Biochemist: The target is a bacterial diguanylate cyclase: MDAKRIQLVEQIRTAISRETERARVLEIAIRLIDSYSDDFNWTGFYMVEGDVLKVGPYIGPVTEHTVIPLGRGICGAAATRKTTVVVDDVLADPRFLACSIHTRSEIVVPLMDGERCIGEIDIDSNRIANFTAEDREMLEAIAQVVVEKLRQI

The starting nanobody, numbered sequentially, is: EVQLVESGGGLVQAGGSLRLSCAASGRTISTYDMGWFRQAPGKERTFVARIFSDIDATYYADSVKGRFTISRDNAKNTVYLQMNSLKPEDTAIYYCAAMGITELGEGIKYWGQGTQVTVSS

A model of the two together, with the target as the first chain:
Amino acid sequence: MDAKRIQLVEQIRTAISRETERARVLEIAIRLIDSYSDDFNWTGFYMVEGDVLKVGPYIGPVTEHTVIPLGRGICGAAATRKTTVVVDDVLADPRFLACSIHTRSEIVVPLMDGERCIGEIDIDSNRIANFTAEDREMLEAIAQVVVEKLRQI
Amino acid sequence: EVQLVESGGGLVQAGGSLRLSCAASGRTISTYDMGWFRQAPGKERTFVARIFSDIDATYYADSVKGRFTISRDNAKNTVYLQMNSLKPEDTAIYYCAAMGITELGEGIKYWGQGTQVTVSS
């Protein structure tokens, strides 16, 4: 992982370190993630509540997908599989739930507390194949930082 | 509502400097992340710089990092963009933005009208 990606992970860790509200932790994290790249065109959290994913803070076009059943869409697949899902071309993926007509690729990174998925980071890009292995590594590190902080609250 | 008015644009030779200002009214900007975006002729608006409202952080597009500096003065309700070592590719309309998140979790943006920056070679 290069220096720029490492810097973002550490900026998020520092920025959320003294927060006491879960909503504030998520909001700060999503603002920093969104700032990382012009090609992050929709950046948001979904949080597990019972048997659904509910949208948390996000930056991008207004979404209709505010509640997603577990197992539905790319977000549902990541939560069910408890692993990161990278889609290089969403138009070729039948699971895709469109937030924007411009979206071409997507990454969904689960927030894992041990073996339990408590939510996920969801990023859409208007570029085909936007998300690299290094982007995945960075976002997985961010997910762990966020989870570690949420445990303290 | 937040109303944003940019100023300080103009014509400058390559290698020169300009300082853009963004005056806000209607609401204080202390609770908004503030940013600069630019739109070159025939292109989409792209990110330039962001300054965060409640954390000590700034972000820059790679193309301007090291040359541009964003700053804010909450007492004057104003955001600045110091642009140094200007290049012809910096020619664009520069827009100020105030960016927040609603209580429903939605991102919101308020935009200024823009100020033209032209860098001659």

Structural biologist: All the structures and binding outcomes here are computed, not measured.

Biochemist: Should I prioritize Asp54→Glu, in the binder's CDR2?

Structural biologist: No, predicted binding falls. Asp54 forms salt bridges with the target's helical Arg24 and Arg31, whereas the variant has no reliable placement. Glutamate keeps the charge, so its extra length is the likely problem.

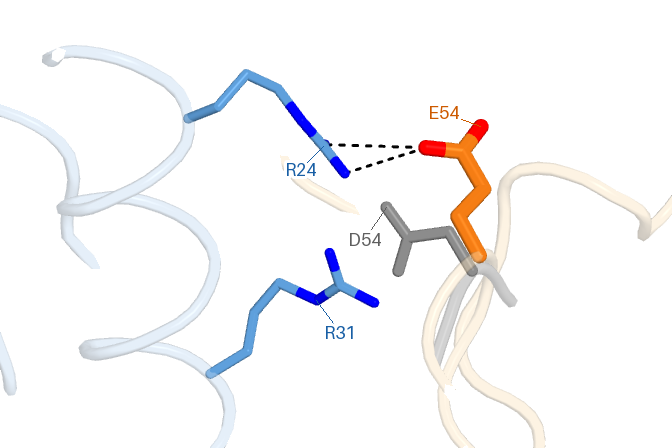
Asp54→Glu beside Arg24 and Arg31, with the old side chain gray, the new one orange and target residues blue. In every panel, a dashed line is a polar contact in that particular model; a bond that most other predictions lack is treated as absent in the text.

Biochemist: Is Phe52→Ile, also in CDR2, tolerated?

Structural biologist: No, predicted affinity is lost. Phe52 rests against the target's Arg31 and Leu32, and with isoleucine the docking becomes uncertain. A branched side chain may not replace that flat ring.

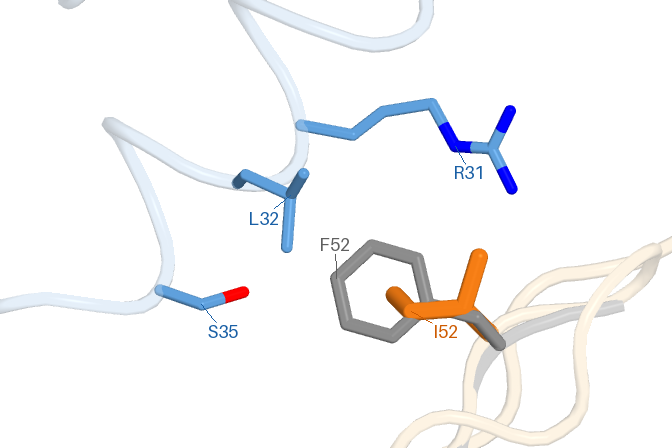
Phe52→Ile overlaid on the parent's pose, with target Arg31, Leu32 and Ser35.

Biochemist: Does neighboring Ser53→Gly reduce affinity?

Structural biologist: No, it raises predicted affinity, making this the parent. Serine's hydrogen bond to target Arg31 gives way to a glancing contact. Elsewhere, binder Met99 and Leu104 gain packing against target Ile59 and Arg31 respectively, and binder Tyr59 hydrogen-bonds to the target's Tyr36 backbone. Glycine may let the loops settle better.

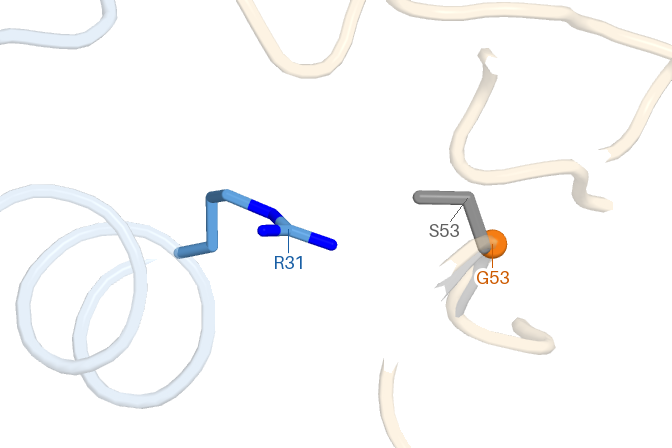
Ser53→Gly beside target Arg31.

Biochemist: Is Gly105→Phe, in CDR3, worth prioritizing?

Structural biologist: No, modelled binding falls sharply. Gly105 makes a backbone hydrogen bond with the target's Gly60 backbone, and the variant finds no convincing pose. So close an approach probably leaves no room for a ring.

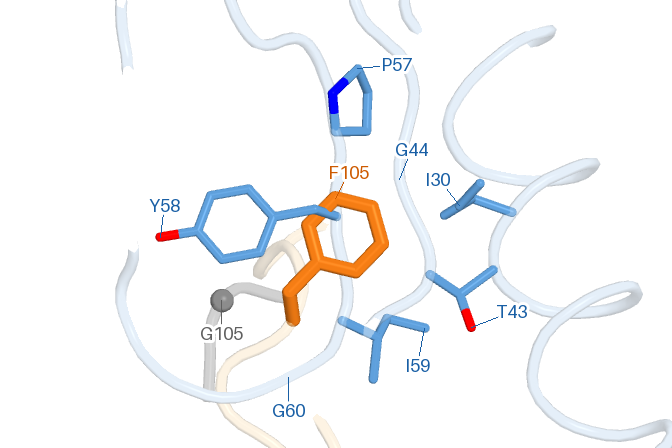
Gly105→Phe on the parent's pose, with nearby target residues including Tyr58, Ile59 and Gly60.

Biochemist: Does affinity survive Asp54→Ala?

Structural biologist: No, the predicted loss is large, and the complex is poorly defined. Alanine cannot pair with the target's Arg24 and Arg31, which suggests that the carboxylate anchors CDR2.

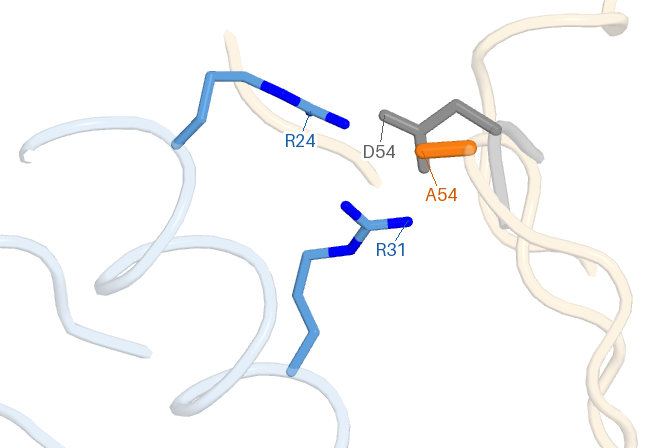
Asp54→Ala on the parent's pose, with target Arg24 and Arg31.

Biochemist: Does Asp54→Asn/Gly105→Asp weaken binding?

Structural biologist: Yes, greatly, in the prediction, and no dependable pose emerges. One swap neutralizes the partner of the target's arginines, while the other may crowd the backbone contact with target Gly60. This variant cannot separate their effects.

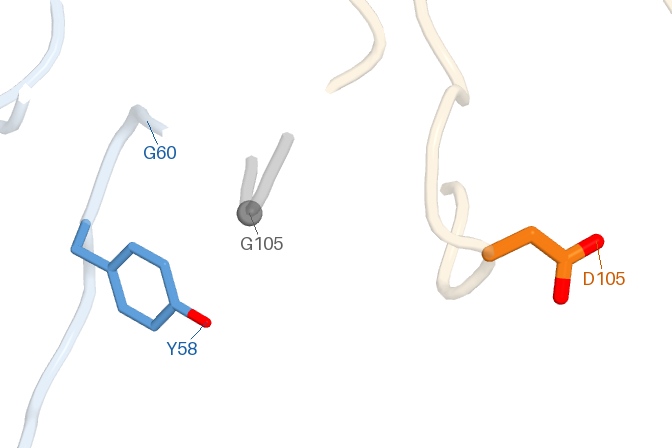
Gly105→Asp on the parent's pose, with target Tyr58 and Gly60.

Biochemist: Should I favor Ile101→Leu/Gly105→Leu, both in CDR3?

Structural biologist: No, expected binding drops steeply, with the binder's placement unresolved. In the parent, Ile101 leans on target Arg31 and Gly105 meets target Gly60. Bulk at 105 fits the phenylalanine result, but reshaping 101 could also contribute.

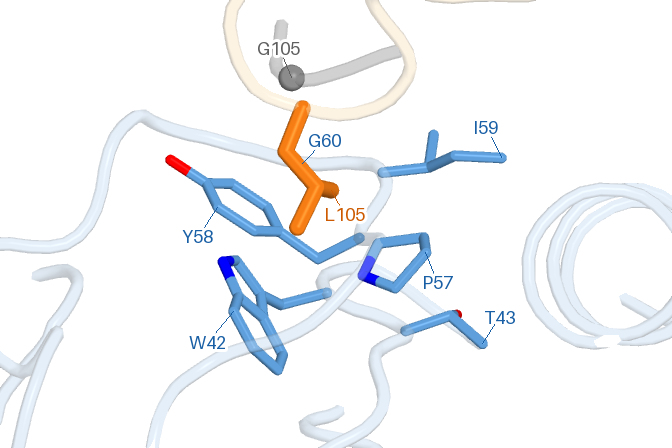
Gly105→Leu on the parent's pose, with nearby target residues including Tyr58, Ile59 and Gly60.

Biochemist: Is Asp54→Asn tolerated alone?

Structural biologist: No, predicted affinity is far lower, with no trustworthy docking. Asparagine is about aspartate's size but neutral, so the target's Arg24 and Arg31 apparently need the charge. This swap could account for the earlier Asp54→Asn/Gly105→Asp result by itself.

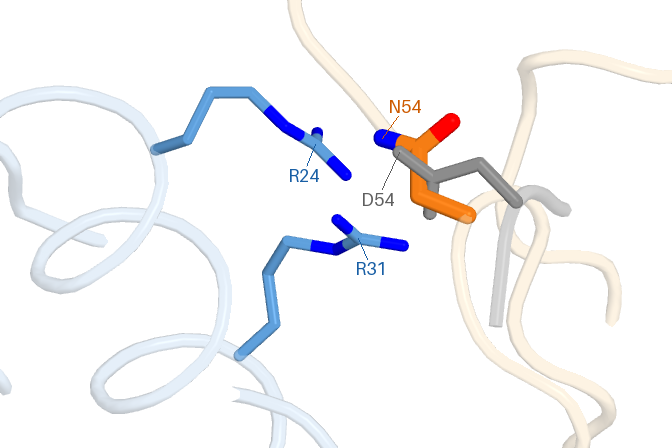
Asp54→Asn on the parent's pose, with target Arg24 and Arg31.

Biochemist: Does Ile101→Phe lower affinity?

Structural biologist: Yes, computed affinity drops a long way. Isoleucine packs against target Arg31, but the phenylalanine variant has no settled position. Both are hydrophobic, so the ring's size or shape is probably at fault.

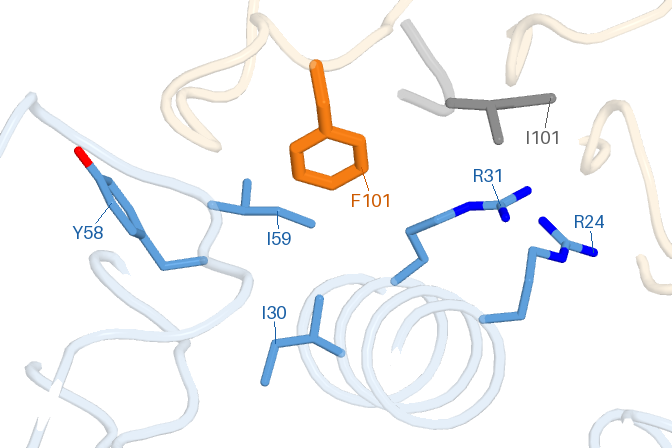
Ile101→Phe on the parent's pose, with nearby target residues including Ile30, Arg31 and Ile59.

Biochemist: Would you prioritize Asp33→Gln, in CDR1?

Structural biologist: No, predicted binding is much weaker and the pose is uncertain. Asp33 also forms a salt bridge with target Arg31, and a longer, neutral amide presumably cannot stand in for it.

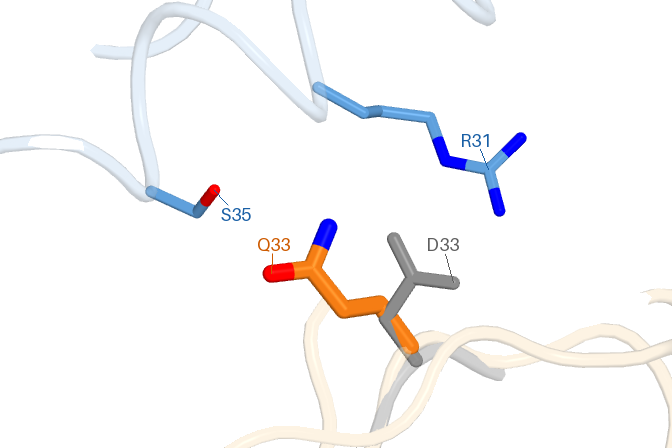
Asp33→Gln on the parent's pose, with target Arg31 and Ser35.

Biochemist: Can the binder tolerate Asp33→Glu/Arg50→Asn, spanning CDR1 and CDR2?

Structural biologist: No, it loses much of its predicted affinity and lacks a credible pose. The parent's Arg50 pairs with target Asp34 and lies against Ser35. Asparagine removes that charge and reach, while glutamate lengthens the partner of target Arg31. Either could be responsible.

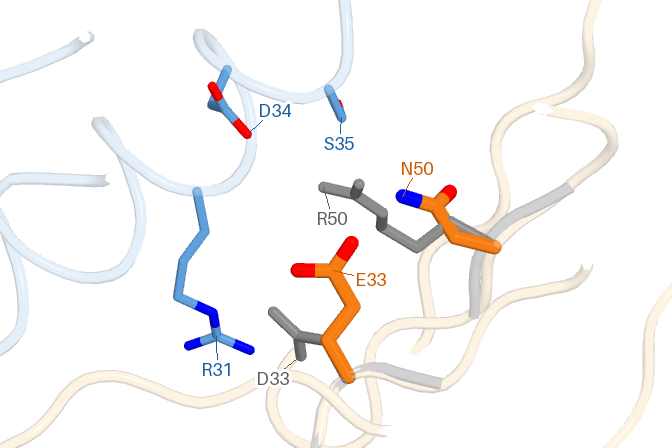
Asp33→Glu/Arg50→Asn on the parent's pose, with target Arg31, Asp34 and Ser35.

Biochemist: Does Tyr59→Asn/Glu106→Gln, in CDR2 and CDR3, cost affinity?

Structural biologist: No, predicted affinity rises, and this becomes the parent. Tyr59 packs against target Ser35 and Tyr36 and bonds to the latter's backbone, whereas Asn59 hydrogen-bonds to Ser35. Residue 106 trades packing on target Val62 for Tyr58. Binder Gly107 gains a backbone hydrogen bond with that tyrosine's strand, and Ile101 reaches target Glu27. The binder's Met99 and Leu104 lose their packing, and its Asp62 loses a salt bridge to target Lys4. Better strand pairing may outweigh those losses, but neither swap can be credited alone.

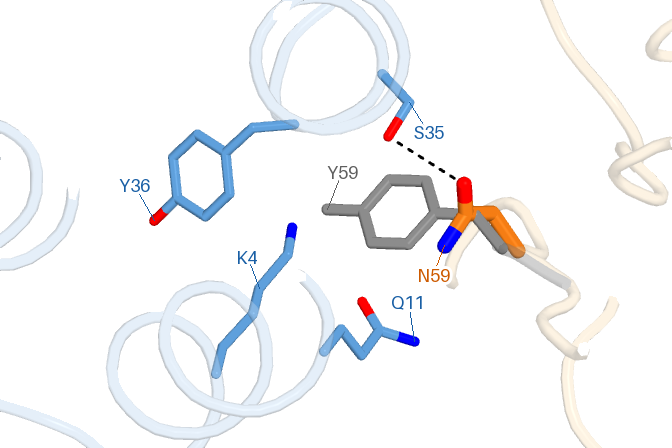
Tyr59→Asn with target Lys4, Gln11, Ser35 and Tyr36.

Biochemist: Should Thr31→Trp/Asp54→Trp, in CDR1 and CDR2, be a priority?

Structural biologist: No, modelled binding plunges, and the docking is unreliable. The binder's Thr31 has no lasting target contact, while Asp54 pairs with the target's arginines. Losing that acid is the likelier cause, though the tryptophan at 31 may contribute.

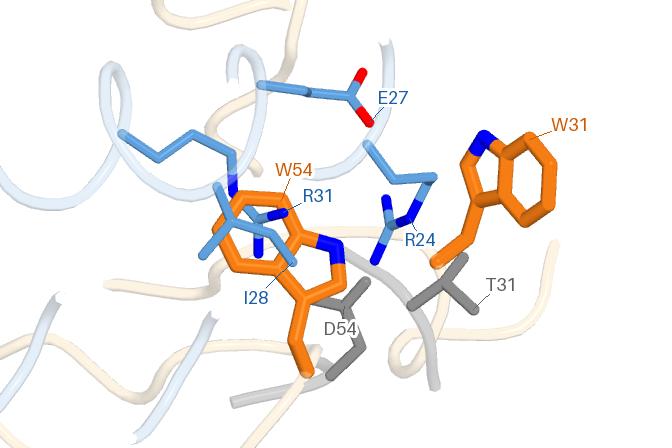
Thr31→Trp/Asp54→Trp on the parent's pose, with target Arg24, Glu27, Ile28 and Arg31.

Biochemist: Is affinity preserved with Asp54→Pro?

Structural biologist: No, the predicted loss is severe, with no clear binding arrangement. Proline offers no charge to target Arg24 and Arg31, and may also distort CDR2.

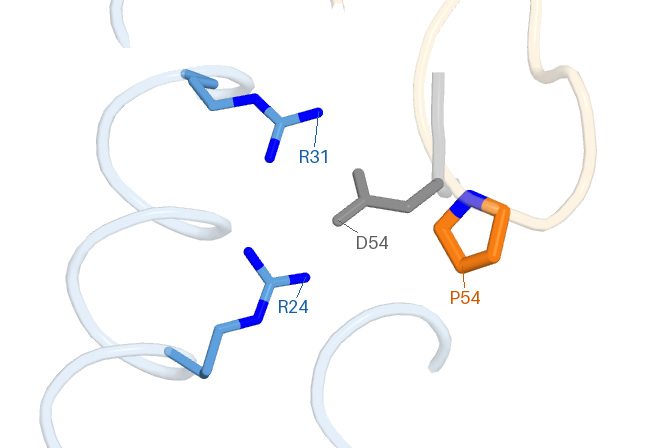
Asp54→Pro on the parent's pose, with target Arg24 and Arg31.

Biochemist: Does Asp33→Glu/Asp54→Asn reduce affinity?

Structural biologist: Yes, predicted affinity falls heavily, and the binder shifts. Glu33 keeps the salt bridge with target Arg31, but Asn54 leaves Arg24 and Arg31 for hydrogen bonds with the target's Arg18 backbone and Glu19. Binder Ile55 moves from target Ile28 and Leu32 to Thr14, and Arg50 comes off target Ser35. New CDR3 contacts with Arg31 apparently cannot compensate for the displaced CDR2.

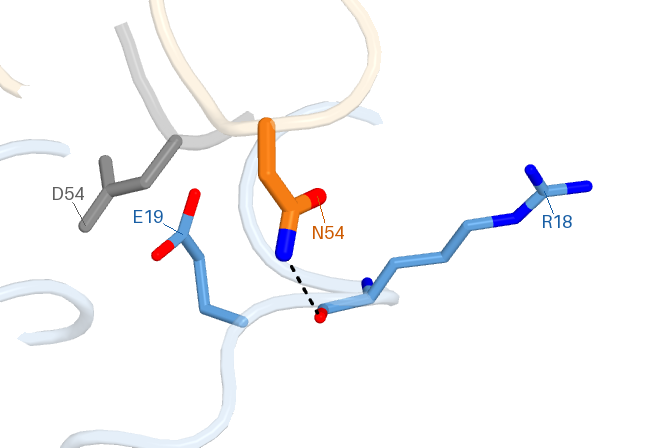
Asp54→Asn beside target Arg18 and Glu19, with the parent laid onto the new pose.

Biochemist: Should I put Phe52→Gly high on my list?

Structural biologist: No, expected binding is far weaker, and the pose is undetermined. In this parent, the ring covers target Arg31, Leu32 and Ser35. Glycine would leave that stretch of helix bare.

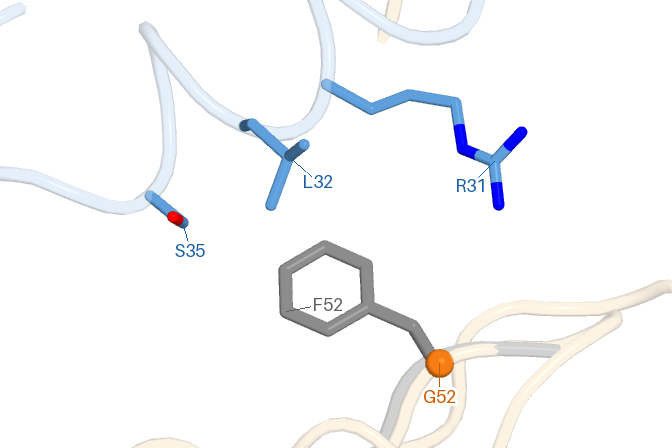
Phe52→Gly on the parent's pose, with target Arg31, Leu32 and Ser35.

Biochemist: Is Gly100→Arg, in CDR3, tolerated?

Structural biologist: Yes, and predicted affinity even improves, so the swap stays. Neither residue contacts the target steadily. Binder Met99 gains packing against target Arg31 and Ile59, and Gln106 hydrogen-bonds to the target's Gly60 backbone. Meanwhile, binder Phe52 loses contact with Arg31, and Asn59 its bond to Ser35. Arginine may act through loop shape, but the contacts do not establish that.

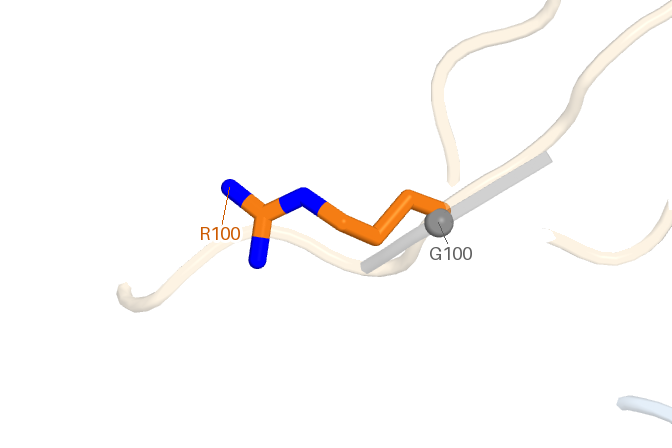
Gly100→Arg, with no target residue close enough to be drawn.

Biochemist: Which design comes out best overall?

Structural biologist: The one carrying Ser53→Gly/Tyr59→Asn/Gly100→Arg/Glu106→Gln. It is predicted to bind far better than the starting nanobody, with a confidently modelled interface.

Its sequence is: EVQLVESGGGLVQAGGSLRLSCAASGRTISTYDMGWFRQAPGKERTFVARIFGDIDATNYADSVKGRFTISRDNAKNTVYLQMNSLKPEDTAIYYCAAMRITELGQGIKYWGQGTQVTVSS

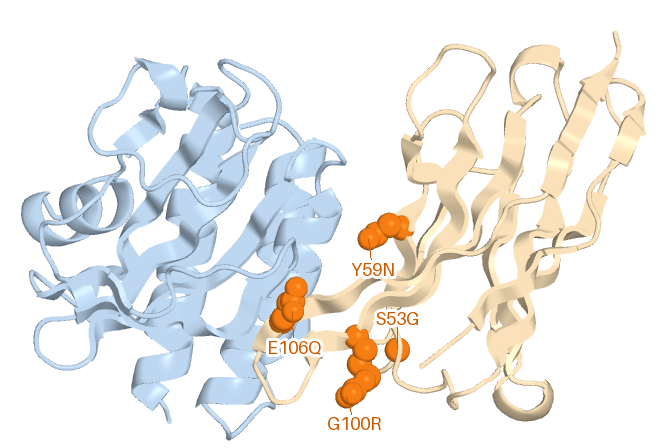
The final complex, with the target pale blue, the binder pale orange and side chains that differ from the start as orange spheres.

Biochemist: What does this target want from a binder?

Structural biologist: The predictions favor short acids facing its helical arginines: Asp54 for Arg24 and Arg31, and Asp33 for Arg31. Hydrophobic packing surrounds them, with the binder's aromatic Phe52 on target Leu32, Ile55 on Ile28 and Leu32, Ile101 on Glu27 and Arg31, and Met99 on Arg31 and Ile59. In the final model, binder Lys109 pairs with target Asp34, and Arg50 holds Ser35.

Along the target's strand, they favor a close backbone approach. Binder Gly105 and Gly107 hydrogen-bond to the Tyr58 backbone, while Gln106 packs against target Tyr58 and Val62 and bonds to Gly60. Glycine at 53 and arginine at 100 seem to help indirectly, and Asn59 is supported only together with Gln106.

They argue against lengthening or neutralizing Asp54, putting a neutral amide at 33, removing the ring at 52, adding a ring at 101, or putting bulk at 105.